# A nanobody against a helical face of 4a-hydroxytetrahydrobiopterin dehydratase

The chemical problem at this site is a mixed surface. On the 4a-hydroxytetrahydrobiopterin dehydratase from Limnobacter, nonpolar side chains lie among glutamines and charges of both signs, mostly on helices. A binder has to cover the greasy parts without leaving polar groups stranded away from water.

Target sequence: MKTPRPPSDWEGEKCRHITAKDQWSLSEIQAQLALFDGWSVQTSAQEGKALSLWRSWQPGQFGAVKAMVDCTCQLADQEDHHPEVTFSYGAIEVHWSTHSAGGISDNDWICAAKLDRLFKGLNSVET

Starting nanobody (VHH): QVQLQESGGGLVQPGGSLRLSCAASGTISSLNGMGWYRQAPGKERELVASILGPDFKVYAESVEGRFTISRDNVKNTLYLQMNSLKPEDTAMYYCRDLLRDSWGQGTQVTVSS

Structure prediction before any mutation:
């Protein structure tokens, strides 16, 4: 049983090679999510299967959205772990998952924590 | 890998100004995802300002309107212009690469009569 860890612990790690043995259970994910404000788990219609960890931001202008997409892409290349990103004029949504785990792994928490570090304070967008 | 070197700290009177510099070396690329942090005695490091894109900057409430983060891509240097300095701005100021999680060694800013 995995013990929940704060985002500050996760952001100090590096993504690594992941196999199916490294998959997080939904109950473990829910416990960990209590420490990850703004993040949610997407699940399949057949309960018990986590598909992704996701969060959205609404900076309200496309210049900010473009900057956030670019930073997300740079993080993904740095960690060699890549998300699905959906964005529009004033919003961005980022999904982390680990195909080799068949769901959620440590790499998804690492990248979520690092992305939160990058986007700290963005509830107040500079205009 | 990126190496960061701060400069420009010193002693200044209240109401004065300082300009901090952070020279980035190693891989020459974008200075996006960079920021300034500070640590006052007895406190944790806190974000002062970050730059995420050419026109996208974030400031702590306590410094907004007084501090300006900027970059010079030719010199590969990040700046923090600090105006209207107050004694509570006294701290060690650090440059940080938020993407690669690297820190400079810091530069001391002391605001005192």
């Amino acid at each position: 049983m995995k013990t929940p860890r704060p985002p500050s612990d996760w952001e100090g790690e590096k993504c690594r090679h992941i196999t199916a043995k490294d998959q997080w259970s939904l109950s473990e994910i829910q416990a960990q999510l209590a420490l990850f404000d703004g993040w949610s788990v997407q699940t399949s219609a057949q309960e018990g299967k986590a598909l992704s960890l996701w969060r959205s931001w609404q900076p309200g202008q496309f210049g900010a959205v473009k900057a956030m997409v670019d930073c997300t892409c740079q993080l993904a290349d740095q960690e060699d772990h890549h998300p699905e990103v959906t964005f529009s004029y004033g919003a961005i949504e980022v999904h982390w998952s680990t195909h080799s785990a068949g769901g959620i792994s440590d790499n998804d928490w690492i990248c979520a924590a690092k992305l939160d570090r990058l986007f700290k304070g963005l509830n107040s967008v500079e205009t | 890998q990126v190496q960061l070197q701060e400069s420009g700290g010193g002693l200044v009177q209240p109401g004065g100004s300082l300009r901090l510099s952070c020279a980035a070396s190693g891989t020459i690329s974008s200075l996006n995802g960079m920021g300034w942090y500070r640590q006052a005695p007895g406190k944790e490091r806190e974000l002062v300002a970050s730059i995420l894109g050419p026109d996208f900057k974030v400031y702590a409430e306590s410094v907004e309107g007084r501090f300006t983060i900027s970059r010079d891509n030719v010199k590969n240097t990040l700046y923090l212009q600090m105006n209207s300095l107050k004694p509570e701005d006294t701290a060690m100021y650090y440059c940080r690469d938020l993407l690669r999680d690297s820190w400079g060694q810091g530069t001391q800013v002391t605001v005192s009569s």

Numbering runs sequentially along each chain and follows no antibody scheme. Every structure and every verdict on binding here is computed, not measured.

At the start, the binder's CDR2 meets the target through Leu52, Phe56, Val58 and Tyr59. In CDR3, Arg96, Leu98 and Asp101 gather around target Arg117, while Leu99 lies against target Gln74, Leu75 and Leu118. Each trial modifies the working design, the best one so far.

## The loops along the Ala64 to Gln78 stretch

Carrying N32L and G33A, both in CDR1, the nanobody of trial 1 is predicted to bind more strongly than the starting design. Asn32 only brushes target Gln74, whereas leucine rests against Asp70, Cys71 and Gln74. Ala33 adds a faint contact with Cys71, and binder Phe56 loses target Ala67. Better nonpolar cover of the helix is a plausible cause, though the trial cannot divide the credit. Both substitutions are kept.

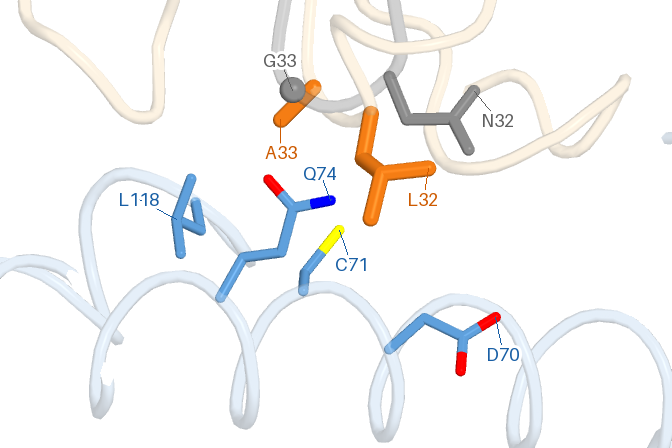
N32L and G33A, with old side chains in gray, new ones in orange, and target Asp70, Cys71, Gln74 and Leu118 in blue. The close-ups each come from a single predicted structure, whose polar contacts are dashed; the text follows the consensus of the predictions, so the two can differ.

Trial 2 sets F56V, in CDR2, against the working design, and the prediction comes out better. Phenylalanine touches target Ala64 and Leu122, while valine keeps only Ala64. A lost contact does not explain a gain, but the smaller side chain may let the loop settle more easily. Val56 is carried forward.

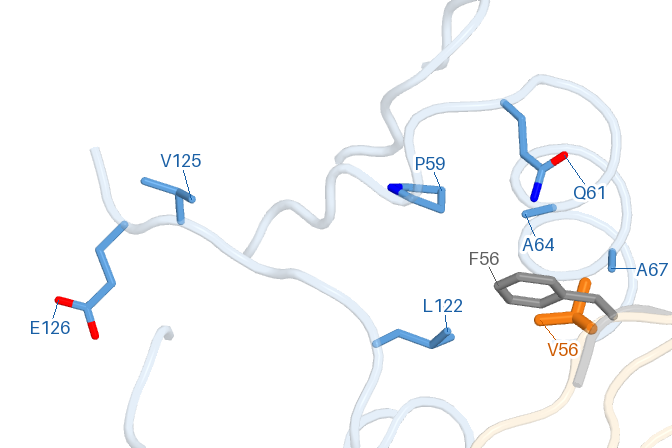
F56V near target Ala64, Ala67 and Leu122.

When G53S and L99D are introduced in trial 3, predicted binding declines sharply. No reliable complex emerges. In the working design, Gly53 grazes target Ala67, and Leu99 lies on Gln74, Leu75 and Leu118 with its backbone hydrogen-bonded to Gln78. Burying a carboxylate beside leucines would be costly, although the serine may contribute too. Neither is retained.

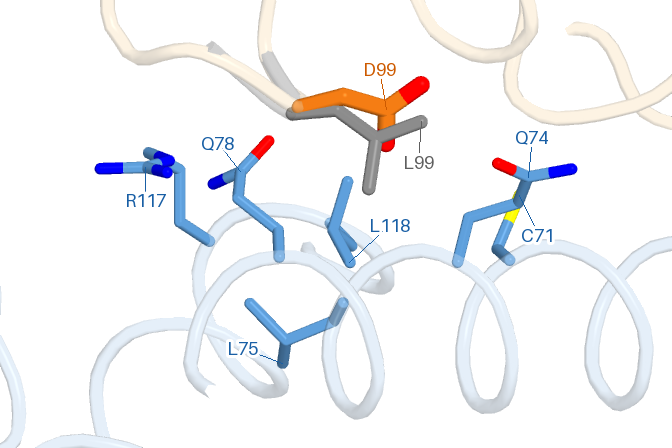
L99D laid onto the earlier design's pose, among target Gln74, Leu75, Gln78 and Leu118.

## The charged patch around Arg117

With R100Q and D101R in CDR3, the binder of trial 4 is probably far weaker than the working design. Position 100 skims target Gln78 either way. Asp101, however, forms a salt bridge with target Arg117, and its replacement merely grazes Gly12. Binder Arg96 also loses its salt bridge to target Glu11 and its packing on Arg117. Reversing a charge next to an arginine is the likelier culprit, and the pair is dropped.

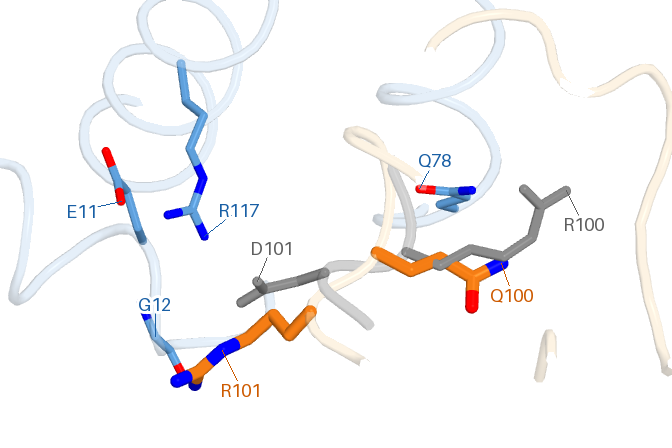
D101R and R100Q with target Glu11, Gly12, Gln78 and Arg117.

For R96W with L98Y, trial 5, the computed result is much worse than the working design. Arg96 pairs with target Glu11 and lies against Arg117 despite their like charge, but tryptophan finds no lasting partner. Tyr98 reaches target Leu118 and gives up Leu98's packing and backbone hydrogen bond to Arg117. Binder Asp101 loses its packing there too, and contacts shift around target Lys120 and Leu122. The rings appear to unsettle the polar network, so both are discarded.

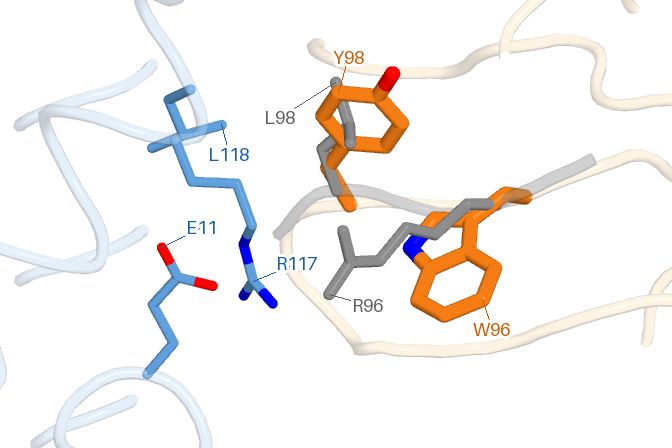
R96W and L98Y beside target Glu11, Arg117 and Leu118.

## From Cys71 and Phe119 across to Arg117

Once L52T and R96K enter the working design in trial 6, expected binding falls steeply. The variant cannot be placed with confidence. Threonine is shorter and more polar than Leu52, which sits on target Cys71 and Phe119. Lysine keeps the charge of Arg96 but lacks its flat guanidinium group. Either change could be responsible, and neither stays.

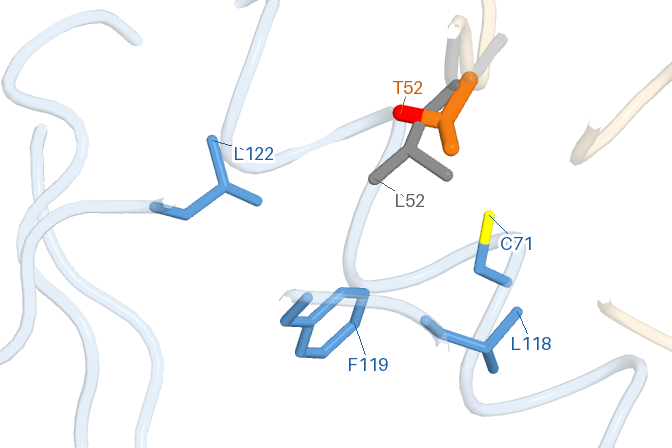
L52T laid onto the earlier design's pose, near target Cys71, Leu118, Phe119 and Leu122.

Carrying L52V alone, the binder of trial 7 is probably weaker than the working design. Valine touches target Ala67 instead of Cys71 and Phe119, and binder Val56 picks up Leu122. Since valine is still nonpolar, the loss suggests that reach and shape matter here. Leu52 remains.

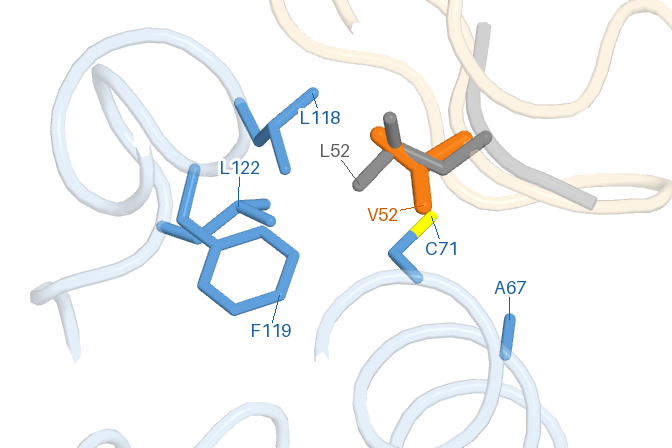
L52V with target Ala67, Cys71 and Phe119.

Trial 8 compares L98Q with the working design, and the predicted outcome is worse. The backbone hydrogen bond to target Arg117 survives, but the packing against that residue disappears, while binder Leu52 gains target Met68. Leucine may suit the hydrocarbon part of the arginine better than an amide does, and it stays.

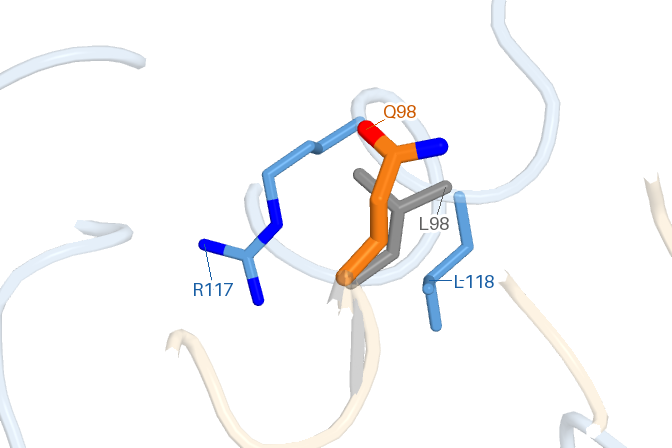
L98Q next to target Arg117 and Leu118.

## Gln74 and the edges of the interface

When S30G in CDR1 and G53Y in CDR2 are introduced in trial 9, modelled binding improves. Ser30 has no steady partner, whereas Gly30 makes a backbone hydrogen bond to target Gln74. Tyr53, like the glycine before it, only grazes Ala67. Binder Leu99 now also reaches Cys71, and Arg96 stops packing on Arg117. The loops may be seating differently, but neither substitution can claim the gain alone. Both join the working design.

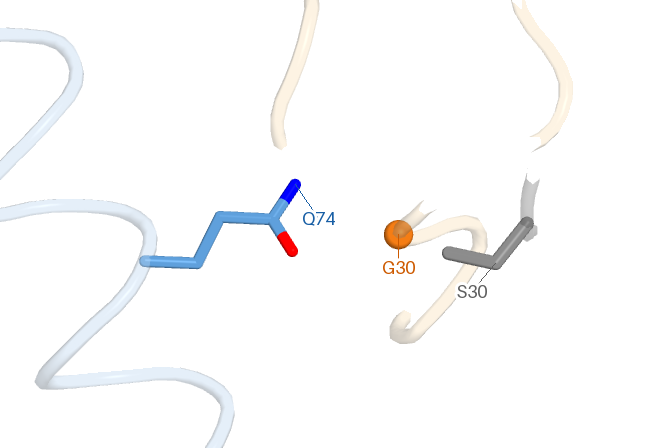
S30G beside target Gln74.

Bearing V56I and V58L in CDR2, the nanobody of trial 10 is expected to bind far more weakly than the working design. Position 56 still meets target Ala64, position 58 still meets Gly121 and Leu122, and binder Leu52 adds Ala67. The contacts do not account for so large a drop, though crowding by the extra bulk is possible. Both valines remain.

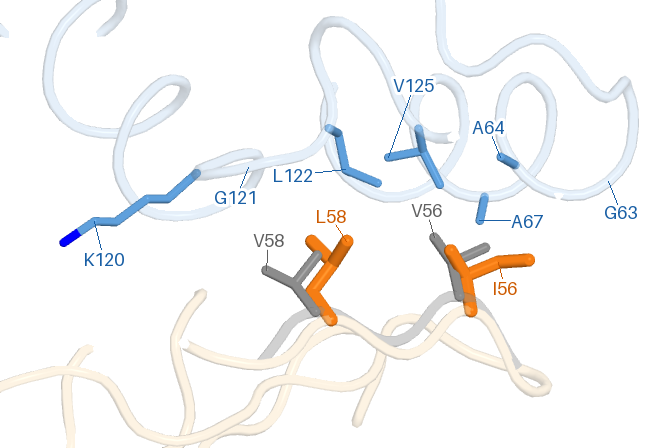
V56I and V58L with target Ala64, Gly121 and Leu122.

Against the working design, L98E with L99R is predicted in trial 11 to be much worse. No dependable pose is found. Leu98 had held target Arg117 through its backbone, and Leu99 had covered Cys71, Gln74, Leu75 and Leu118. Glutamate might seem a natural partner for Arg117, but the pair also brings a charge to that largely nonpolar surface. As with Asp99, the cost of shedding water may be too high. Both leucines stay.

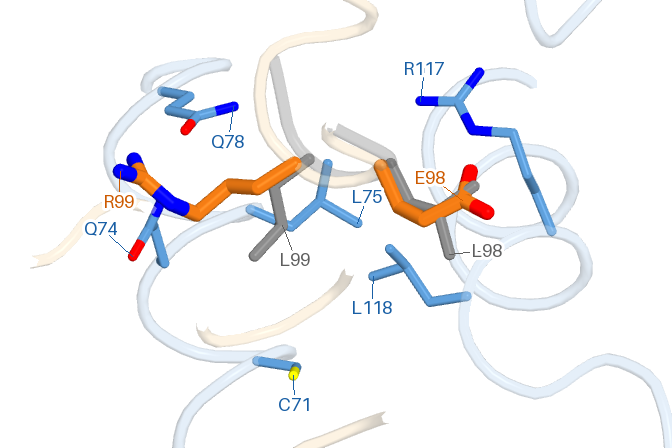
L98E and L99R laid onto the earlier design's pose, near target Cys71, Leu75, Arg117 and Leu118.

When G30T is introduced in trial 12, predicted binding holds about steady. Threonine loses the backbone hydrogen bond to target Gln74 and makes no lasting contact of its own. That bond therefore looks dispensable, which cautions against crediting it for the gain in trial 9. The working design keeps Gly30.

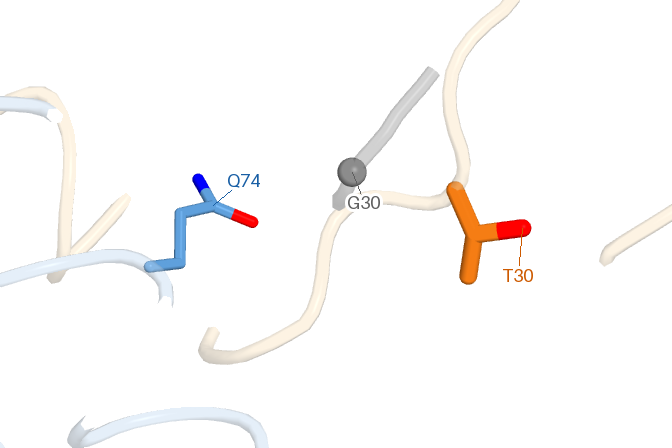
G30T near target Gln74.

## The surface from Ala64 to Cys71 and Leu122

Carrying L52F, the binder of trial 13 is probably far weaker than the working design. The ring keeps target Cys71 but trades Phe119 for Leu118 and Leu122. Elsewhere, framework Leu47 loses target Lys120 and Asp101 loses its packing on Arg117. With valine also faring worse, position 52 seems to need a particular fit, and leucine is retained.

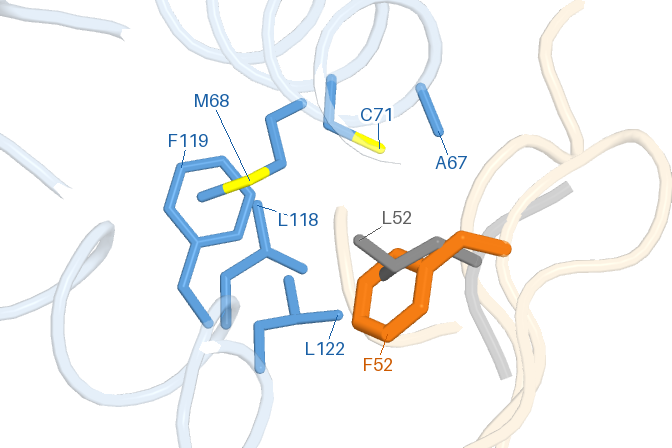
L52F among target Cys71, Leu118, Phe119 and Leu122.

Trial 14 puts V56F up against the working design, and the computed verdict is worse. Phenylalanine regains target Leu122 alongside Ala64, but binder Leu52 slips from Cys71 toward Ala67. This agrees with trial 2 and suggests that the ring gains its contact at a neighbour's expense. Val56 stays.

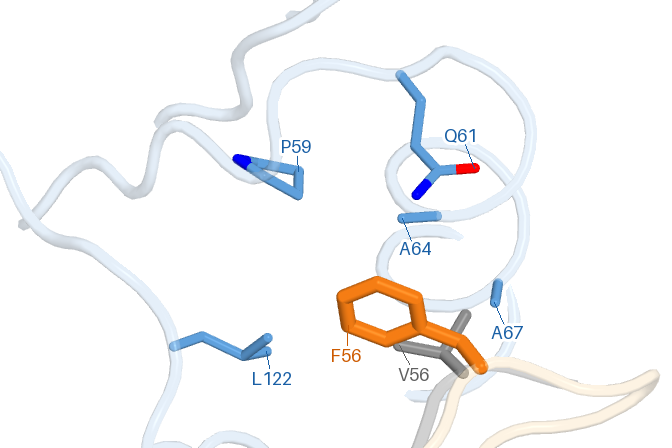
V56F with target Ala64, Ala67 and Leu122.

When L32N and V56F go in together in trial 15, expected binding drops heavily. Phe56 again touches target Ala64 and Leu122. Asn32 packs on and hydrogen-bonds to Gln74 but gives up Asp70 and Cys71. Binder Gly30 loses its bond to Gln74, and Leu99 loses Cys71. The fall exceeds that for V56F alone, implying that leucine's packing at position 32 is worth more than the amide's hydrogen bond. The pair is set aside.

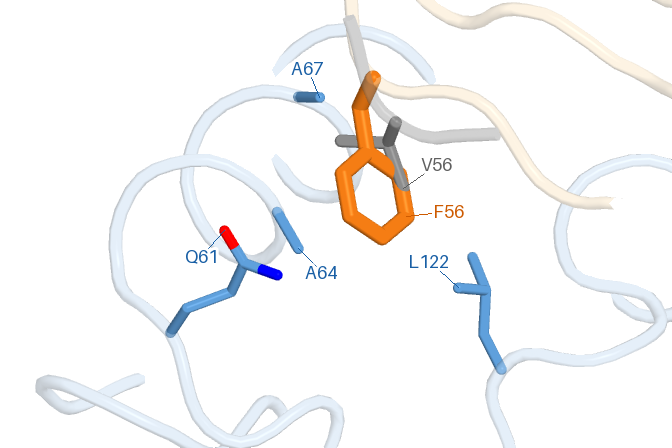
V56F in this double variant, near target Gln61, Ala64, Ala67 and Leu122.

With L52W and Y53M, the binder of trial 16 is probably much weaker than the working design. The model gives no trustworthy complex. Tryptophan may be too large for Leu52's place on target Cys71 and Phe119, as the phenylalanine result suggests. The effect of replacing Tyr53, which only skims Ala67, cannot be separated out. Neither is adopted.

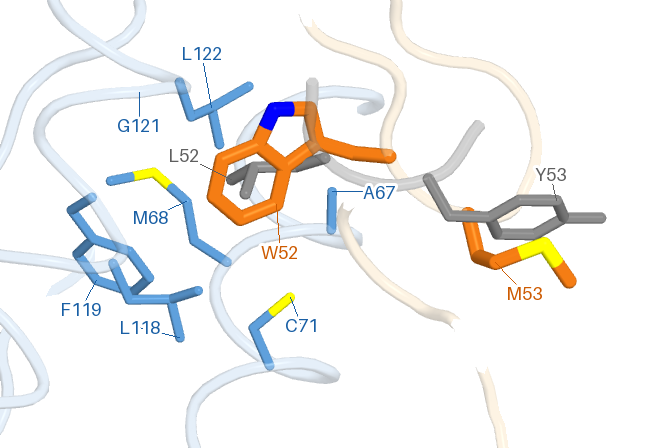
L52W and Y53M laid onto the earlier design's pose, near target Ala67, Cys71 and Phe119.

In trial 17, L52I with L99Y ranks far below the working design in predicted binding. Again the placement is uncertain. Isoleucine branches closer to the backbone than Leu52, and tyrosine brings a rigid ring to where Leu99 meets target Cys71, Gln74, Leu75 and Leu118. Either could spoil the fit, and both are dropped.

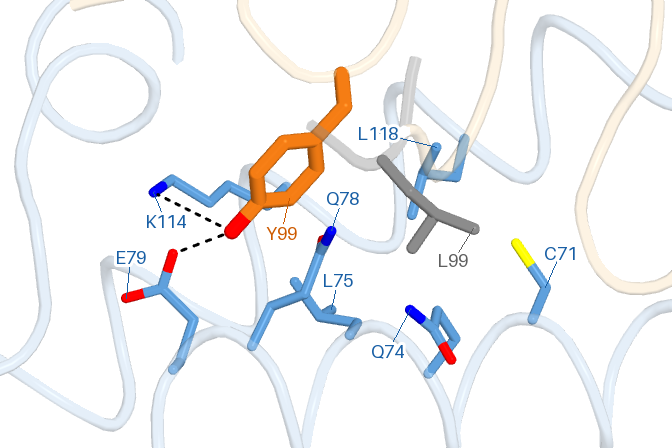
L99Y laid onto the earlier design's pose, among target Cys71, Gln74, Leu75, Gln78 and Leu118.

## The whole interface

The best design overall is that of trial 9, carrying S30G, N32L, G33A, G53Y and F56V. It is predicted to bind far better than the start, with a confidently modelled interface.

Final design: QVQLQESGGGLVQPGGSLRLSCAASGTISGLLAMGWYRQAPGKERELVASILYPDVKVYAESVEGRFTISRDNVKNTLYLQMNSLKPEDTAMYYCRDLLRDSWGQGTQVTVSS

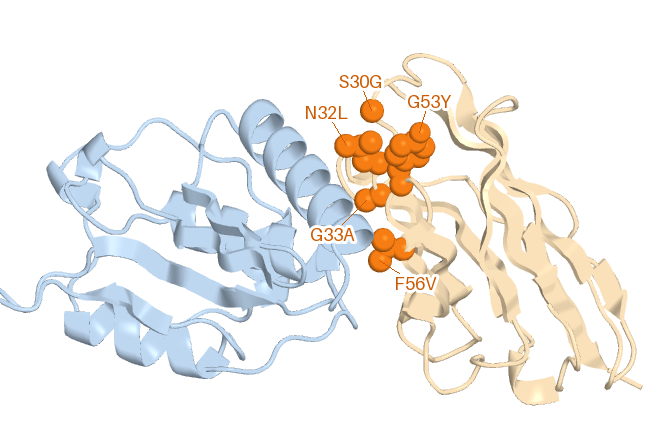
The whole final complex, with the target in pale blue, the binder in pale orange and side chains that differ from the start as orange spheres.

The predictions favor leucines at binder positions 32, 52 and 99, all converging on target Cys71. Leu52, which also reaches Phe119, has the most direct support, since both a smaller and a larger nonpolar residue fare worse. Leu99 covers Leu75 and Leu118 and bonds to Gln78 through its backbone, though it is only ever replaced alongside another change. Compact valines suit position 56, against Ala64, and apparently 58, against Gly121 and Leu122.

Around target Arg117, the predictions favor Leu98 and a negative charge at 101, with Arg96 best left in place on the evidence of paired substitutions. Position 30 accepts glycine or threonine. The changes to avoid are added bulk at 52, 56 and 58, asparagine at 32, glutamine at 98, and probably a charge at 99 or a positive one at 101.